Designing a Minibinder for a Rhodanese-like Domain

A largely nonpolar protein surface poses a problem of fit: a binder must cover its hydrocarbon groups without crowding them or stranding the polar groups nearby. The site studied here, on a rhodanese-like domain-containing protein from the Terrabacteria group, combined aromatic and aliphatic side chains on helices and loops. All structures were predictions, and every effect on binding was computed from them rather than measured.

Target sequence: MLASYEEVKATVEQQANASAVLIDSRSHDRYAGKVEPIDRIAGHIPGAVNYFWKEGLTDGTFKDSDMQRERFAAMNIDQPVIVYCGSGITATPNYIALKQAGYQHVKLYAGSYSDWISYPDNSVE

Starting binder, 89 residues: MEKFKWELEILQKTPDSHLAILVIYDEKGNIVALAMFNYSKEKGPEFGPFAGNPERIEKVLEKLKDVEFVSVEIVEEALDEEGIPHEKI

The two are predicted to dock like this:
Amino acid sequence: MLASYEEVKATVEQQANASAVLIDSRSHDRYAGKVEPIDRIAGHIPGAVNYFWKEGLTDGTFKDSDMQRERFAAMNIDQPVIVYCGSGITATPNYIALKQAGYQHVKLYAGSYSDWISYPDNSVE
Amino acid sequence: MEKFKWELEILQKTPDSHLAILVIYDEKGNIVALAMFNYSKEKGPEFGPFAGNPERIEKVLEKLKDVEFVSVEIVEEALDEEGIPHEKI
């Protein structure tokens, strides 16, 4: 299922009261704003947590359900989750990994970080 | 021969764009292939395989990489052409 820009914006505006978790699937350095090879503004969508999509694999093989559940163990499995990346493609591993771990309400923000920063009024962290 | 299970999720389909996810599982339920199909009229097809094991599944993904509008029939044909026993779930 897809998350709209409006859904992501509403989640950001709710801050500490947000029921949904935003997951940034990009590398830790891009999330932290240390490196930005593609987009004009470094950082991440406000309130997003980082789970680099490559950490869902081990030696190019997808982790199993137990390993994915352990990887996301800091989160509540009943929470709605919205995953994103730079432009939508590399969020797909986390989208599947969260479903594999048993999350029931997982959405993909296909526009991702590039879409978020295309709106001049949006901030980044 | 090992029988692979698979599923195709269509996230978006319009006359000018298509977004879908293919997942292929081994007999034990482990994910052996994951691919995203992302097509727009402006950008053309984009394909993002993130796992491809065993070697025969990689050849299936190679057959699919330039597909604009993926379907169950297209995935079935690619699997059948590689001689892969399979079941859609």

The binder presented a four-stranded sheet. Its Glu9 and Leu11 met the target's amino terminus, while its Ile21, Val23, Leu34, Met36 and Phe50 covered the region from target Gly88 to Ile96. Each mutant of the binder was compared with the baseline, the best design up to that point.

1. I31V left computed binding essentially unchanged. Valine, a carbon shorter than isoleucine, still rested against target Phe62 from this binder loop, so the extra carbon appeared dispensable. The baseline retained Ile31.

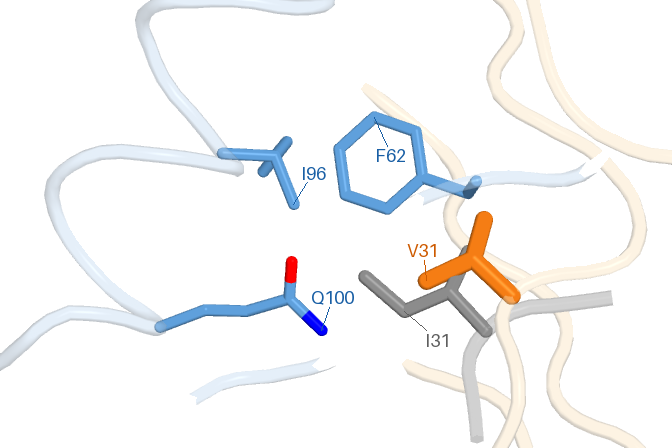
I31V near target Phe62, Ile96 and Gln100, with the old side chain gray, the new one orange and target residues blue. Throughout, dashed lines are the polar contacts of just the one model drawn; the text goes by what most predictions agree on, which may be fewer bonds.

2. A51G was expected to be a stronger binder and became the baseline. Binder Ala51 had grazed target Gly60, and glycine also brushed Phe62. Such faint contacts hardly explained the gain, although removing the methyl group may have let the loop settle more comfortably.

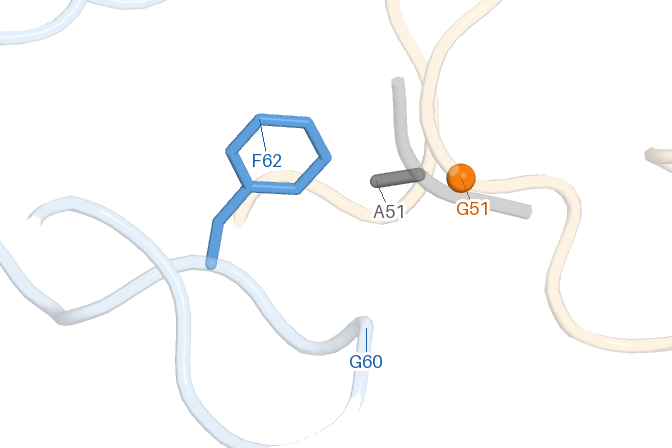
A51G beside target Gly60 and Phe62.

3. With N53K, computed binding held steady. This binder loop position traded a glancing contact with target Thr61 for an equally tenuous one with Asp59. The opposite charges formed no salt bridge, and lysine was not kept.

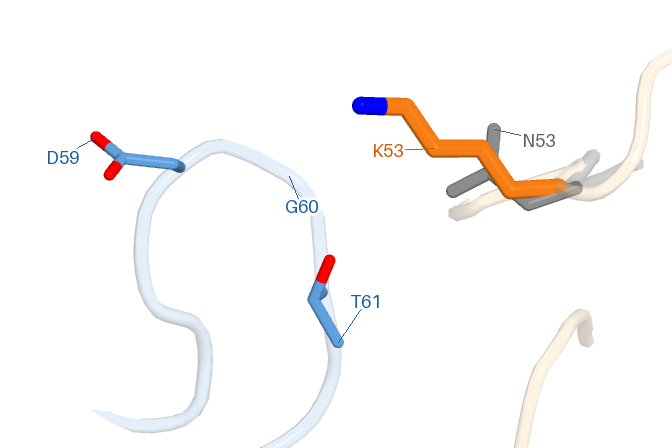
N53K with target Asp59, Gly60 and Thr61.

4. F50V lowered computed binding and was discarded. From the binder's fourth strand, the phenyl ring had spanned target Trp53, Ile89, Thr90 and Pro93, whereas valine reached only Trp53. Binder Leu34 also lost target Phe62. A new backbone hydrogen bond between binder Gly52 and target Gly60 apparently could not repay the lost nonpolar contact.

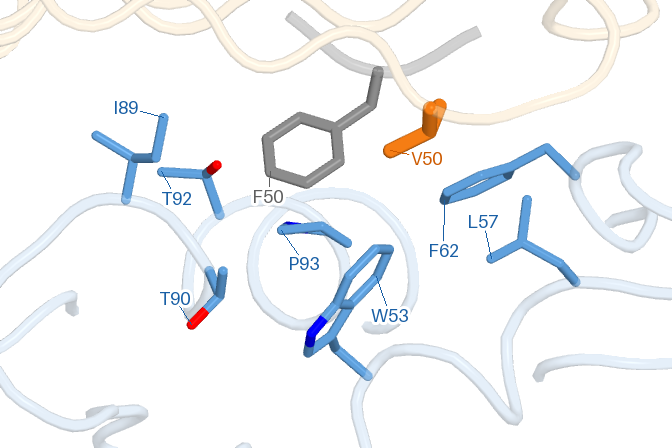
F50V among target Trp53, Ile89, Thr90 and Pro93.

5. Q12K made no appreciable difference to computed binding. Glutamine in the binder's first strand had lain against target Leu2, which lysine only skimmed. That contact seemed to matter little, and Gln12 stayed.

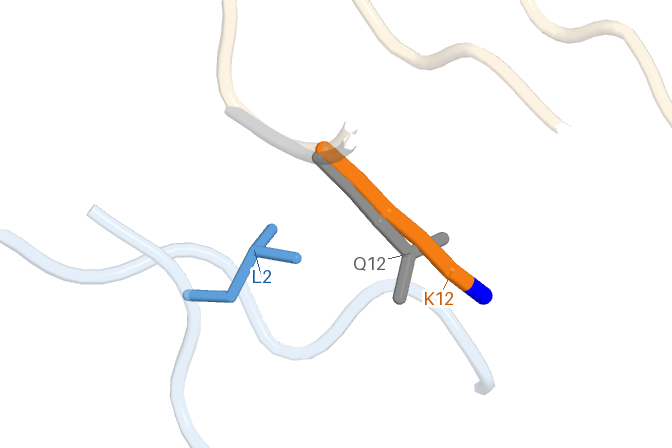
Q12K next to target Leu2.

6. I31Y was expected to be a far weaker binder and was rejected. In the baseline model, binder Ile31 met target Phe62 and Gln100, but the mutant could not be placed reliably on the target. The phenol ring may have been too bulky for a space that suited isoleucine and valine.

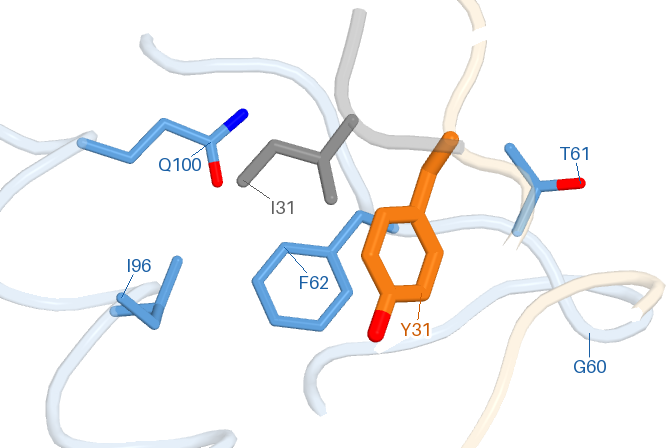
I31Y near target Phe62, Ile96 and Gln100.

7. Computed binding went down with L19F/F50Y, and neither substitution was kept. In the binder's second strand, Phe19 preserved leucine's contact with target Leu2 and added Leu108. Binder Tyr50 held target Trp53 and Pro93 but lost Ile89 and Thr90. Those losses suggested a fault at position 50, though this mutant alone could not separate the two effects.

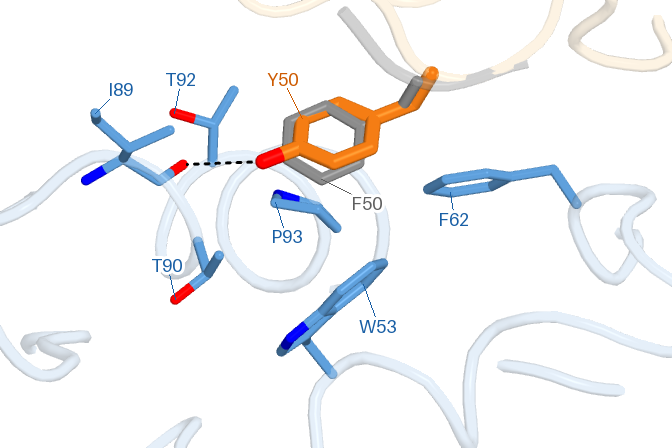
The F50Y substitution with target Trp53, Ile89, Thr90 and Pro93.

8. I21T gave an expected weaker binder, so the baseline stood. Isoleucine in the second strand had nestled against Thr92, Tyr95 and Ile96 on a target helix. Threonine lost Tyr95 and scarcely reached the others, suggesting that it was too short and polar to cover this patch.

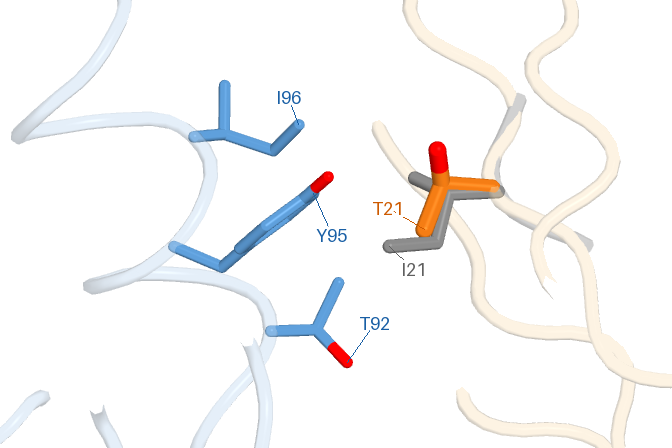
I21T facing target Thr92, Tyr95 and Ile96.

9. L19M raised computed binding and was carried forward with A51G. Methionine maintained leucine's contact with target Leu2 and extended to Ala110, although binder Met36 lost target Gly88. The longer, unbranched side chain probably reached nonpolar surface that leucine could not.

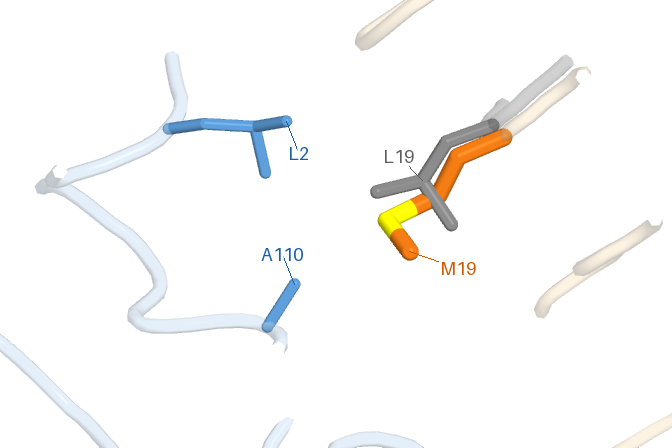
L19M with target Leu2 and Ala110.

10. V23T/I31V produced about the same computed binding and was set aside. In the binder's second strand, threonine only brushed target Ile96, which valine had met firmly. Binder Val31 kept target Phe62 and also reached Gln100. Both substitutions preserved a small branched shape, perhaps explaining the tolerance.

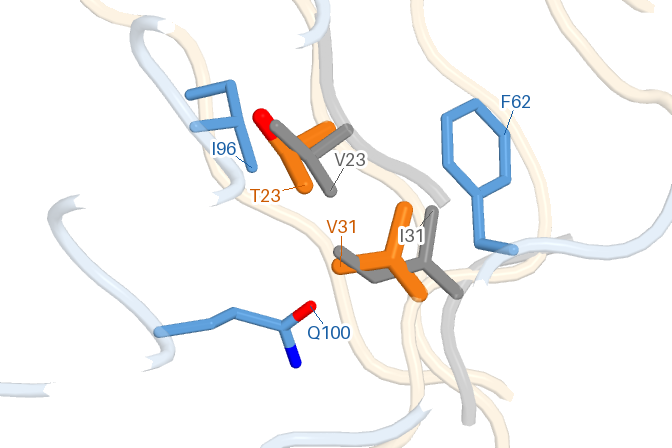
V23T/I31V near target Phe62, Ile96 and Gln100.

11. Computed binding fell sharply with I21F, which was rejected. The ring contacted target Thr92 and Tyr95 but lost Ile96, and binder Glu9 no longer lay against Tyr95. Taken with I21T, this implied a closely fitted space that rewarded an aliphatic side chain of intermediate size.

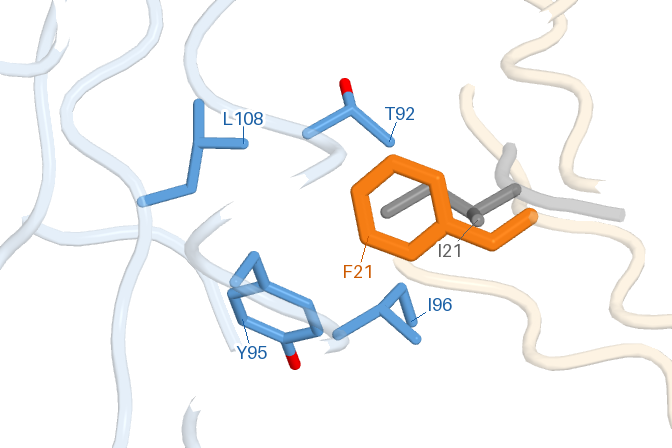
I21F with target Thr92, Tyr95, Ile96 and Leu108.

12. N30Y was expected to bind about as well as the baseline and was not adopted. From a binder loop, tyrosine leaned against target Asp64, which asparagine had only grazed. Covering a charged side chain with a ring evidently offered little benefit.

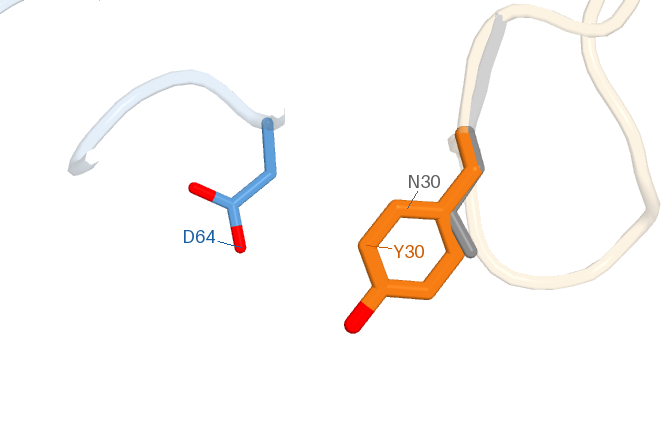
N30Y beside target Asp64.

13. N53K, now tested with Met19 present, again left computed binding level. Binder Asn53 had no consistent partner in this baseline, while lysine formed a hydrogen bond to the backbone of target Asp59. A loop hydrogen bond may gain little over bonding to water, and asparagine remained.

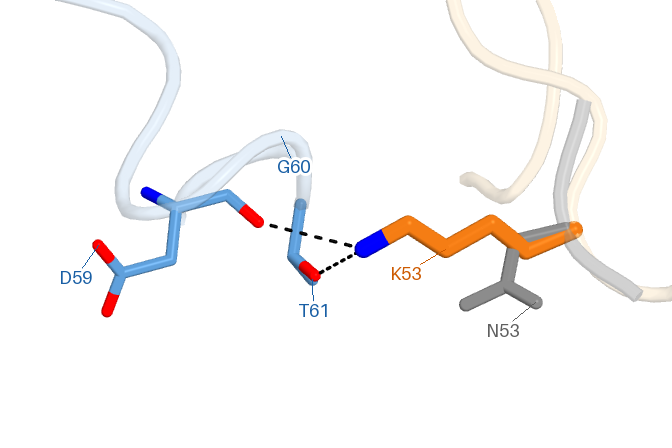
N53K alongside target Asp59, Gly60 and Thr61.

14. I31D was expected to be a much weaker binder and was dropped. Isoleucine had covered target Phe62, but the mutant yielded no dependable bound arrangement. A carboxylate is costly to strip of water, and this aromatic neighbor probably offered no compensation.

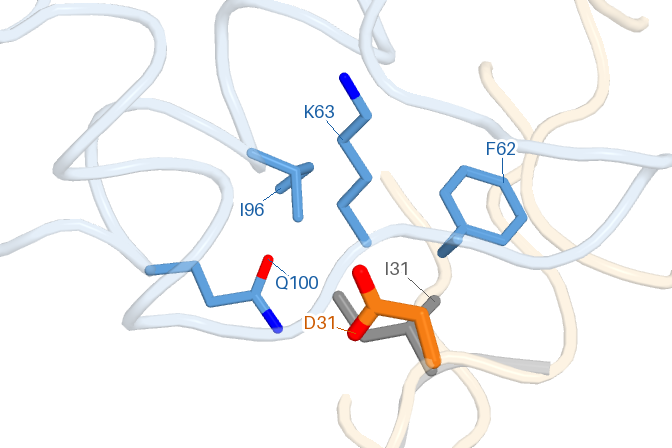
I31D, laid onto the baseline's pose, near target Phe62, Lys63, Ile96 and Gln100.

15. Computed binding was little altered by V23I/E46D, and the baseline stood. Binder Ile23 met target Ile96 as valine had, and Asp46, in the fourth strand, met target Ile89 as glutamate had. Both conservative substitutions preserved their partners, consistent with some latitude in side-chain length.

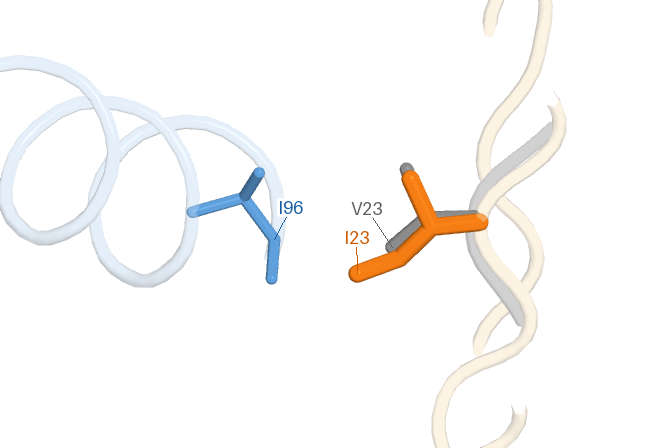
The V23I substitution facing target Ile96.

16. E9F sent computed binding steeply down and was discarded. Glutamate in the binder's first strand had formed hydrogen bonds with target Tyr95 and the Met1 backbone, along with a salt bridge to Lys99. Phenylalanine lay against target Ile96 and Lys99 but could make none of those bonds, and binder Leu11 lost target Met1. Nonpolar contact seemed a poor replacement for this polar network.

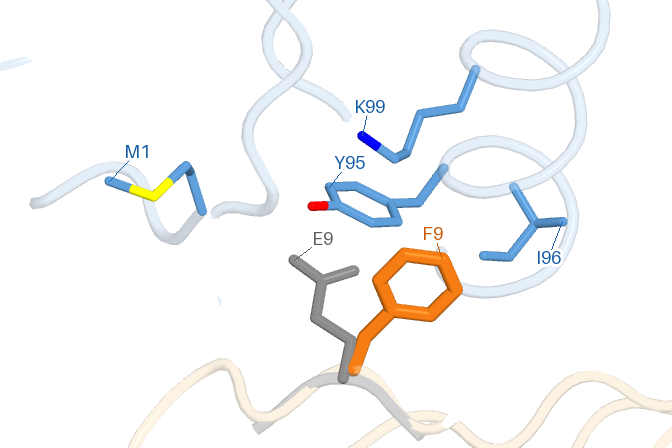
E9F with target Met1, Tyr95, Ile96 and Lys99.

17. F50Y on its own was expected to be a far weaker binder, so Phe50 stayed. As in mutant 7, tyrosine retained target Trp53 and Pro93 while losing Ile89 and Thr90. The added hydroxyl probably found neither room nor a bonding partner and displaced the ring.

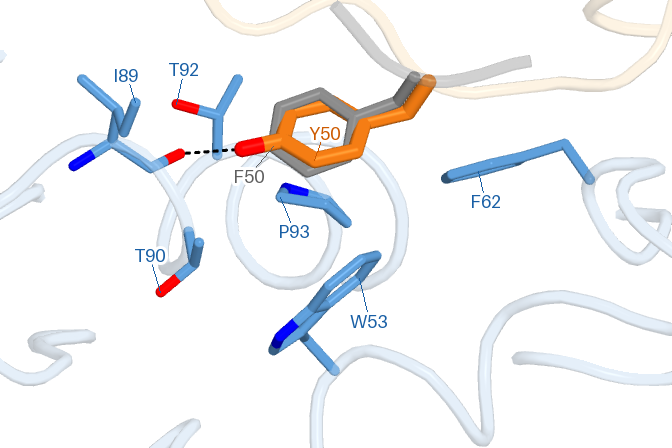
F50Y among target Trp53, Ile89, Thr90 and Pro93.

18. With L34V/G52V, computed binding went up, and both substitutions entered the baseline. In the binder's third strand, Val34 kept target Phe62 and Ile96 but gave up Pro93. In the loop, Val52 brushed target Gly60, where glycine had lacked a regular partner. Binder Phe50 gained target Phe62 and Thr92, suggesting that its ring had settled more closely, but neither substitution could be credited separately.

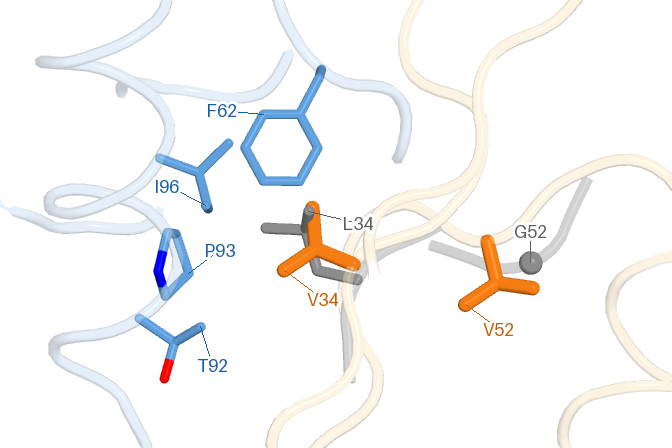
L34V/G52V with target Phe62, Thr92, Pro93 and Ile96.

The best design was therefore L19M/L34V/A51G/G52V. It was expected to be a far stronger binder than the starting protein, and its interface was predicted with confidence.

Final sequence: MEKFKWELEILQKTPDSHMAILVIYDEKGNIVAVAMFNYSKEKGPEFGPFGVNPERIEKVLEKLKDVEFVSVEIVEEALDEEGIPHEKI

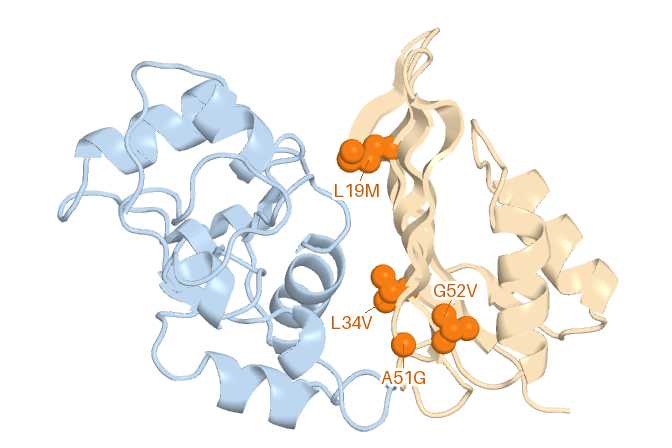
The final complex, with the target pale blue, the binder pale orange and side chains that differ from the start shown as orange spheres.

The predictions favored a closely fitted nonpolar interface with a polar anchor. That anchor was binder Glu9, whose carboxylate engaged target Met1, Tyr95 and Lys99. The nonpolar core called for isoleucine at binder position 21, against target Thr92, Tyr95 and Ile96, and phenylalanine at 50, across target Trp53, Ile89, Thr90 and Pro93. A small branched hydrocarbon suited binder position 31 beside target Phe62, and flexible methionine suited 19 beside target Leu2 and Ala110. The models also favored binder Gly51 and the pair Val34 and Val52, while binder positions 12, 23, 30, 46 and 53 tolerated the substitutions tried. They argued against replacing the anchor with a ring, placing bulky rings at 21 or 31, shrinking 21 or 50, and introducing a charge at 31 or a hydroxyl on the ring at 50.